The target is 5-methyltetrahydrofolate-homocysteine methyltransferase from Brachyspira, or possibly one domain of it.

Target sequence: MPEINHKNHEHHINKPPFYGRKVFEFNKQIEKEAFDMINKIRLFRVGFGYSAKNQDMEKYNEMIKTKVEPKYEEMKKNIIENNLLEPVMIYGFYKTVTENDKLYIYDVDYNTNELKNEKIELPLERMENEPYNSIVDFFDKDEDTIGFTLVSLGEKYHKFLKSLYDNNDYKEYYFYNAIGIHIIENYVDILQSHMDNLLNLKNNGKRKHVGCRYSFGYKALSNMYGNKIIFDKLKPEEFNVILTESYMMEPELSTCAIVSFCEDAYYFAN

Starting minibinder: MSLTQQEFIRLFIRLQFFSDDPDEVLRLFARLFLEYFGEENFDRFVKSFGDSPDDDIREILEEGRREYKRN

In silico complex, binder last:
Amino acid sequence: MPEINHKNHEHHINKPPFYGRKVFEFNKQIEKEAFDMINKIRLFRVGFGYSAKNQDMEKYNEMIKTKVEPKYEEMKKNIIENNLLEPVMIYGFYKTVTENDKLYIYDVDYNTNELKNEKIELPLERMENEPYNSIVDFFDKDEDTIGFTLVSLGEKYHKFLKSLYDNNDYKEYYFYNAIGIHIIENYVDILQSHMDNLLNLKNNGKRKHVGCRYSFGYKALSNMYGNKIIFDKLKPEEFNVILTESYMMEPELSTCAIVSFCEDAYYFAN
Amino acid sequence: MSLTQQEFIRLFIRLQFFSDDPDEVLRLFARLFLEYFGEENFDRFVKSFGDSPDDDIREILEEGRREYKRN
Repeated sequence: MPEINHKNHEHHINKPPFYGRKVFEFNKQIEKEAFDMINKIRLFRVGFGYSAKNQDMEKYNEMIKTKVEPKYEEMKKNIIENNLLEPVMIYGFYKTVTENDKLYIYDVDYNTNELKNEKIELPLERMENEPYNSIVDFFDKDEDTIGFTLVSLGEKYHKFLKSLYDNNDYKEYYFYNAIGIHIIENYVDILQSHMDNLLNLKNNGKRKHVGCRYSFGYKALSNMYGNKIIFDKLKPEEFNVILTESYMMEPELSTCAIVSFCEDAYYFAN
Repeated sequence: MSLTQQEFIRLFIRLQFFSDDPDEVLRLFARLFLEYFGEENFDRFVKSFGDSPDDDIREILEEGRREYKRN
């Protein structure tokens, strides 16, 4: 293996206002913002599967206007008026150091929020082919801050989806699940923007956020064990969000991620 | 470890959300659904989308079934 320069990017962030976790307060205005943020074109074409590729565009647009959008608005109304979303939104800042090409996260006392000397490795793969990508490179080797996020749409939405599935209403289950994914990702975007603000970071207009967020079990982070590390730090079990023995989350439509605040961070796969 | 049918469906809906080729993800979903959960369960899933000519998702799922059976 060629020698790898651990830090290839300059980045300077303010220290966070605290280390440890914090619960982000949810309200109906945040819910409205998350729905307003939905890319309806992507939701209809990808989430609902109404492709334009085999269609007369005028006929397609008429179908969207008269059939798909009214159905979406009915589902949105159902979610909002029956208060089906009871989200849990948790984030945290943790101090890092890199040793021998590995990222370590310092412990934080759960009761006092004081930084401890003990630390644990967060496993981050390095790709075997050029350019030898790893998320570890998006953290300053001497000292940095990692963000953790966890969002769940809550148990009520889970029970609603389960009832659809159990009644063989698979199309409805599919559509409400797709809406849920768009909403949960918008909640995480709101949370990540809040974290950027707490660090006094401003994006340069090229991206939605200063850095990048990464979820375990996808693309560059294939090992789902990292979810256990996030759960050990954020302790979402207090709010009935649990990690199964297979490292999946319950309730349905729960997600967690790590955040690098490095301006030069980027997404990659393999 | 193994995934339930419901867990499998929600995983692929999420993969589709992040995909640059969502139709290919849906065809892959169909092939793997057939492999792990069988044709009876797949038929029940597909049937829920009805017979509307406006619903592309059913045709994409059937394309995936055809790909599965070519092997």

Nothing here is tested at the bench: every structure and every change in binding is a computed prediction.

## Round 1: F17I+D55E

Binder F17 lies against target I181, H182 and E185, and its backbone hydrogen-bonds to target R42. Binder D55 hydrogen-bonds to target Y50 and forms a salt bridge with K171.

With F17I+D55E, predicted affinity holds about level, and the starting design remains the current lead. I17 loses E185 but keeps the backbone bond, while E55 keeps the salt bridge and packs against Y50. Preserving greasy character and negative charge probably preserves most of the interaction.

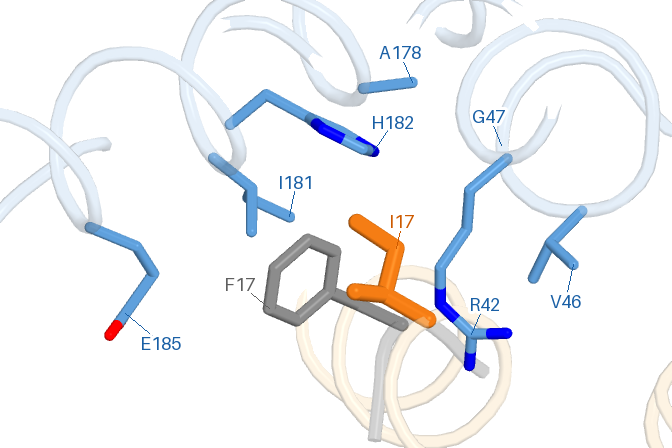
F17I near target R42, I181, H182 and E185, with the old side chain gray, the new one orange and target residues blue. In every panel, a dashed line is a polar contact in that particular model; the text goes by what most predictions agree on, which may be fewer bonds.

## Round 2: I9L+F49A+I57S

Binder I9 touches target Y173, binder F49 touches K171 and Y174, and binder I57 also meets Y174.

Placed in the current lead, these mutations shift predicted binding sharply for the worse and are dropped. No reliable bound structure emerges. Stripping hydrophobic bulk from around Y174 is a plausible cause, but no single mutation can be blamed.

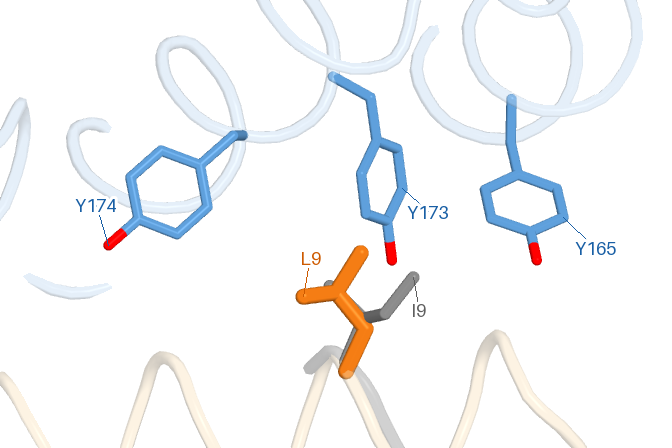
I9L beside target Y165, Y173 and Y174.

## Round 3: Q6P+S48A

Binder Q6 rests on target Y165 and Y173 and hydrogen-bonds to E252. Binder S48 touches target Y170 and hydrogen-bonds to the K171 backbone.

With Q6P+S48A installed, the design is expected to bind better and becomes the current lead. P6 retains Y165, A48 retains Y170, and binder F45 gains target Y174. Both side-chain hydrogen bonds disappear, suggesting that these tyrosines are served well enough by compact packing. Proline is also often tolerated near the start of a helix, as here.

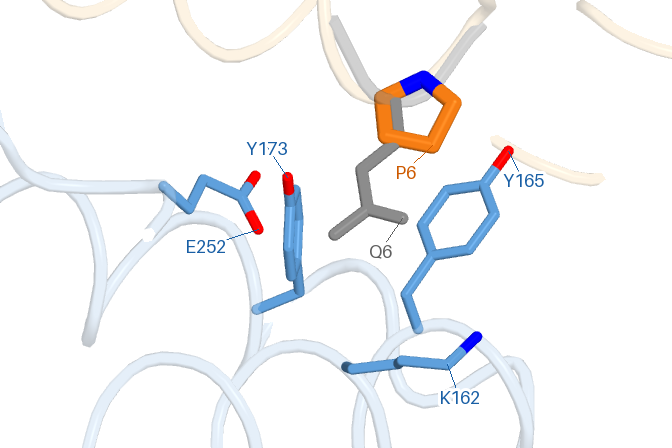
Q6P near target Y165, Y173 and E252.

## Round 4: I13V+D56T

Binder I13, in the first helix, sits against target Y174, N177, A178 and I181. Binder D56 hydrogen-bonds to the backbone of target S51.

This pair seems to help predicted binding and joins the current lead. V13 keeps all but I181, and T56 bonds to the backbones of target G49 and S51. Binder P6 and I9 gain target Y173 and Y165, respectively, so the smaller valine may let the helix settle more snugly, though threonine could share the credit.

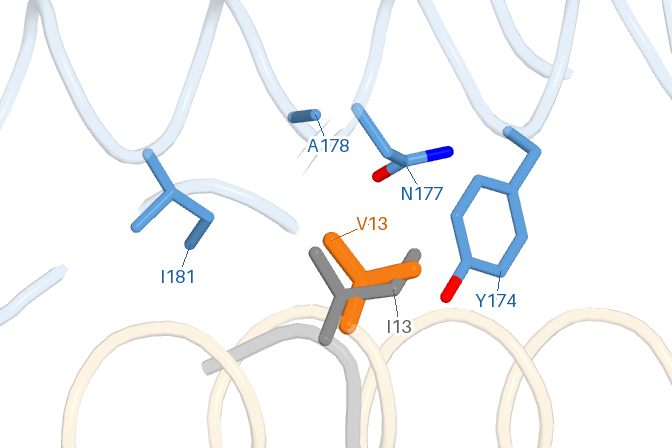
I13V among target Y174, N177, A178 and I181.

## Round 5: R10T+N41F

Binder R10 forms a salt bridge with target E252 and hydrogen-bonds to its backbone. Binder N41, in the third helix, has no consistent target partner.

Modelled affinity improves with R10T+N41F, and both carry forward. T10 hydrogen-bonds to target Y173 and N177, and binder V13 now reaches I181. A short polar side chain may suit this spot better than a long, flexible one. F41 makes no lasting contact either, though it could act through the binder's fold.

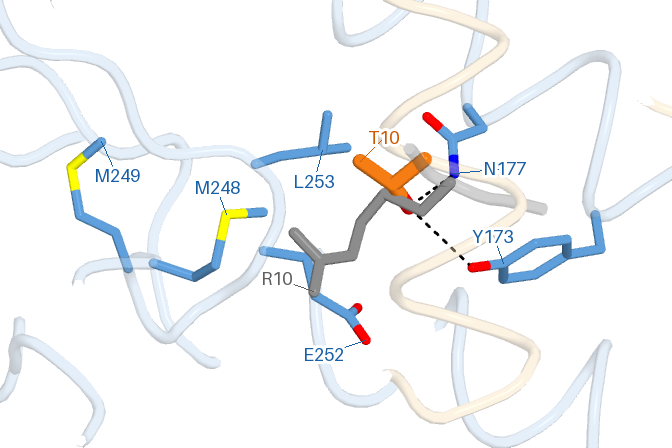
R10T near target Y173, N177 and E252.

## Round 6: I9R+D23S

Binder I9 now nestles among target Y165, Y173 and Y174, while binder D23 hydrogen-bonds to target S51.

Added to the current lead, I9R+D23S pushes predicted binding far in the unfavorable direction and is discarded. The binder shifts on the target. R9 bonds to Y173 and N177 and reaches E252, while S23 only grazes S51. The new bonds probably cannot replace a hydrophobic side chain seated among aromatic rings.

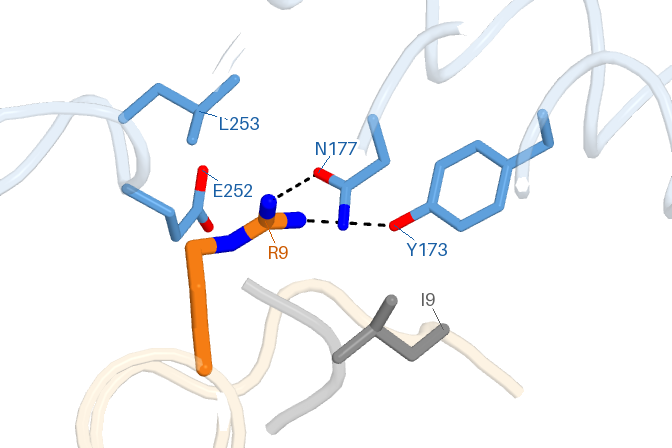
I9R near target Y173, N177 and E252, with the old binder overlaid on the new pose.

## Round 7: Q16V+P22F

Binder Q16 hydrogen-bonds to target Y174 and, through its backbone, to R42. Binder P22, in the second helix, touches target V46.

Carrying Q16V+P22F, the design is predicted to be a much poorer binder, so the current lead stands. Both new side chains meet V46, and F22 also reaches target G49. Binder I9 loses Y174, and binder D23 loses its bond to S51. Crowding around V46 may be disturbing contacts on either side.

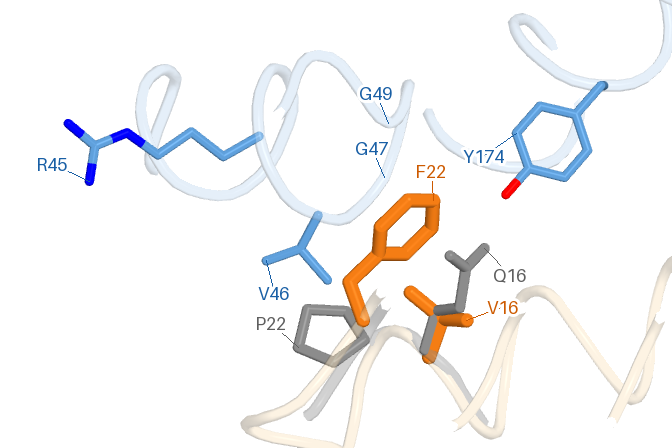
P22F+Q16V near target V46, G49 and Y174.

## Round 8: I9L+V13I

Binder I9 contacts target Y165, Y173 and Y174, and binder V13 contacts Y174, N177, A178 and I181.

These mutations appear to hurt modelled binding and are not kept. L9 loses Y174, I13 reaches nothing new, and binder T10 stops packing against target N177. Together with round 4, this hints at a tight fit at position 13, although leucine's different branching may also matter.

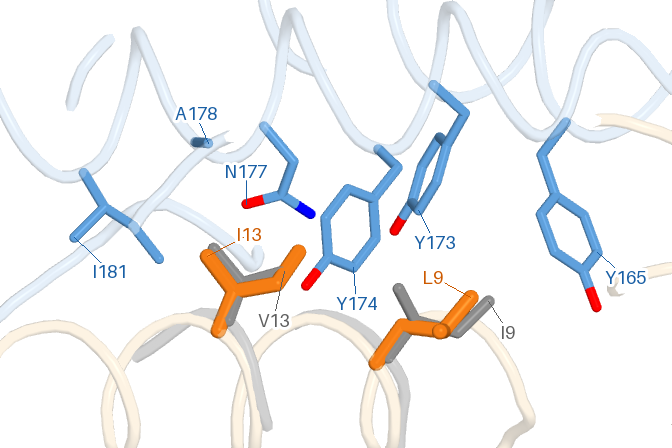
V13I+I9L along target Y165, Y173, Y174, N177, A178 and I181.

## Round 9: E7D+F17Y+A48D

Binder E7 touches target E252 and lies near the similarly charged E250. Binder F17 covers target I181, H182 and E185, and binder A48 meets Y170 and K171.

Predicted affinity is roughly maintained, leaving the current lead unchanged. Y17 reproduces the phenylalanine's contacts, and D48 adds hydrogen bonds to the Y170 and K171 backbones. D7 still faces a negative charge, now E252, and binder I9 loses Y165, so gains and losses may cancel.

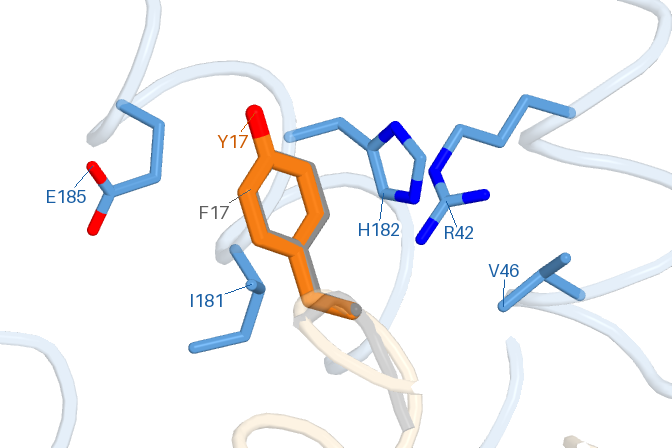
F17Y beside target R42, I181, H182 and E185.

## Round 10: F17A+T56E

Binder F17 supplies both ring packing and a backbone bond to target R42. Binder T56 now only brushes target G49, Y50, S51 and Q55.

Introducing F17A+T56E leaves computed binding about where it was, and neither is adopted. A17 keeps only the backbone bond, while binder F18 picks up target I181 and E56 hydrogen-bonds to G49 and S51. The ring at position 17 seems dispensable, perhaps because these contacts compensate.

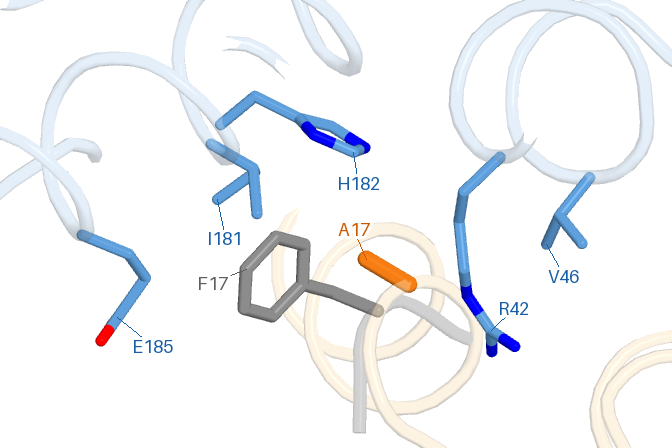
F17A near target R42, I181, H182 and E185.

## Round 11: Q16A+P22A+P53A

Binder Q16 bonds to target R42 and Y174, binder P22 touches V46, and binder P53, in the fourth helix, rests on M63 and K67.

With these alanines in place, the design is expected to bind more strongly and takes over as the current lead. A16 only skims R42 and V46, while A22 and A53 keep the prolines' partners. Binder D51 gains a salt bridge with target K67. Small side chains may fit best near V46, consistent with round 7, and removing prolines may let the backbone adjust.

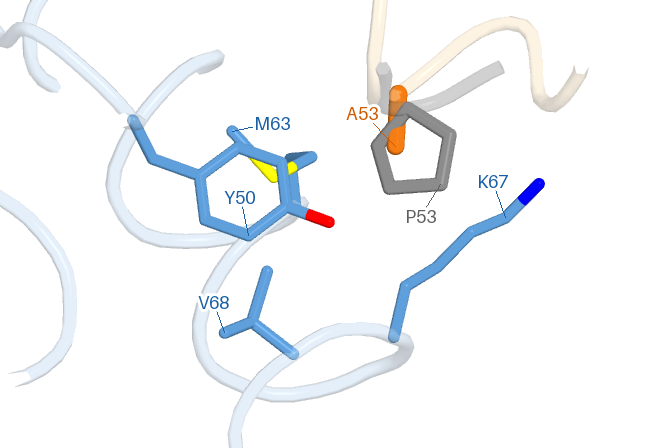
P53A beside target Y50, M63 and K67.

## Round 12: V13N+F17L

Binder V13 fits against target Y174, N177, A178 and I181, with binder F17 alongside on I181, H182 and E185.

This combination seems to weaken predicted binding and is set aside. L17 keeps the old contacts, but N13 trades its packing for a hydrogen bond to N177. Since position 17 has tolerated varied replacements, the polar group at 13 is the likelier cause.

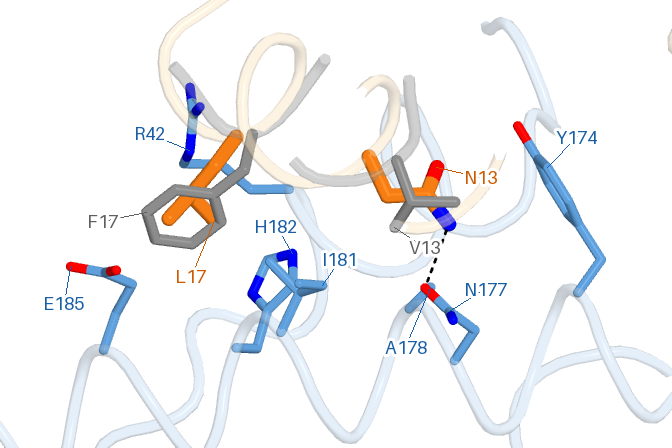
F17L+V13N near target Y174, N177, I181, H182 and E185.

## Round 13: I9V+E59R

Binder I9 spans target Y165, Y173 and Y174, whereas binder E59 has no regular contact with the target.

Expected affinity changes little with I9V+E59R, and the current lead stays. V9 gives up Y165 but holds Y173 and Y174, and R59 finds no stable partner. Valine branches next to the backbone as isoleucine does, which may explain why it keeps Y174 where leucine does not.

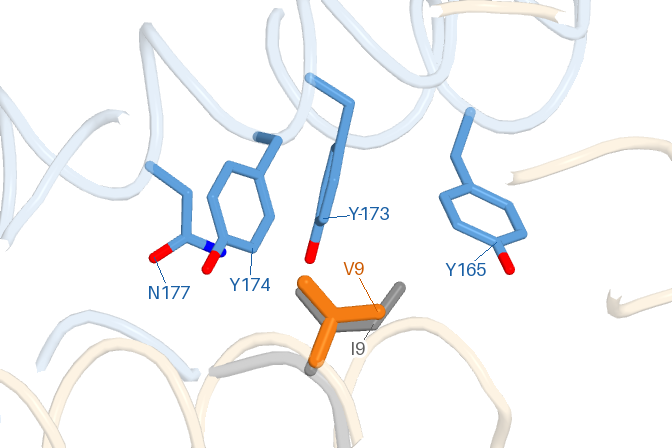
I9V beside target Y165, Y173 and Y174.

## Round 14: A22Q+I57E

Binder A22 touches target V46, and binder I57 now lies against the target loop at G49 and Y50.

In the current lead, A22Q+I57E causes a steep fall in predicted binding and is rejected. No trustworthy pose results, so new contacts cannot be read. Glutamine may crowd V46, and glutamate may put a charge where hydrophobic packing is needed. Rounds 7 and 2 fit these readings without isolating either.

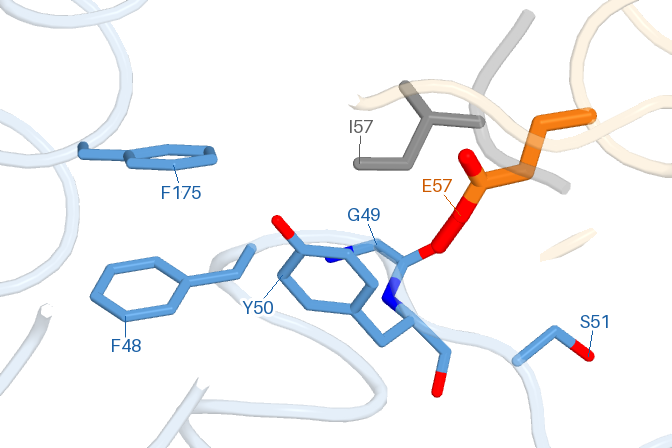
I57E near target F48, G49, Y50 and F175.

## What the target asks of a binder

The best design comes from round 11 and carries Q6P+R10T+I13V+Q16A+P22A+N41F+S48A+P53A+D56T. It is predicted to bind far better than the starting design, with a confidently modelled interface.

Final sequence: MSLTQPEFITLFVRLAFFSDDADEVLRLFARLFLEYFGEEFFDRFVKAFGDSADDTIREILEEGRREYKRN

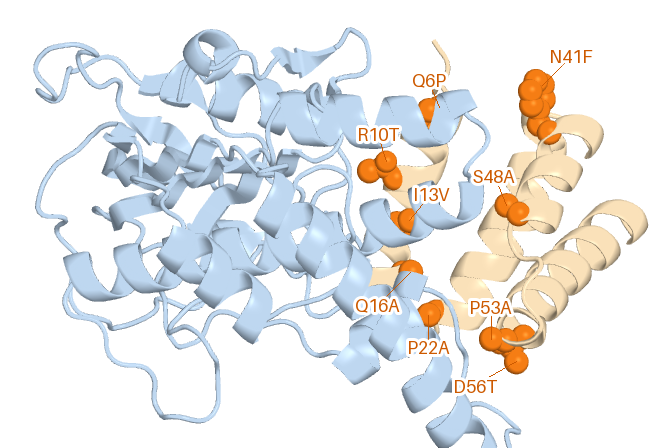
The final complex, with the target pale blue, the binder pale orange and the changed side chains as orange spheres.

The predictions favor a first helix that fits closely against target Y165, Y173, Y174, N177, A178 and I181. On the binder, that means compact proline at 6, isoleucine or valine at 9, short polar threonine at 10 and valine at 13. Position 17 is permissive, with every variant keeping its backbone bond to target R42.

They also favor small residues at binder 16 and 22, near target V46, and hydrophobic ones at 45, 49 and 57, covering target Y170, Y174, F175 and Y50. Salt bridges join binder R14, D51 and D54 to target E185, K67 and K171, respectively, though these binder residues are never varied.

The changes to avoid are charged or polar side chains at binder 9, 13 and 57, added bulk at 13 and 22, and probably loss of the ring at 49. Because mutations always come in groups, each preference is an inference, but snug packing generally fares better in these models than extra hydrogen bonds.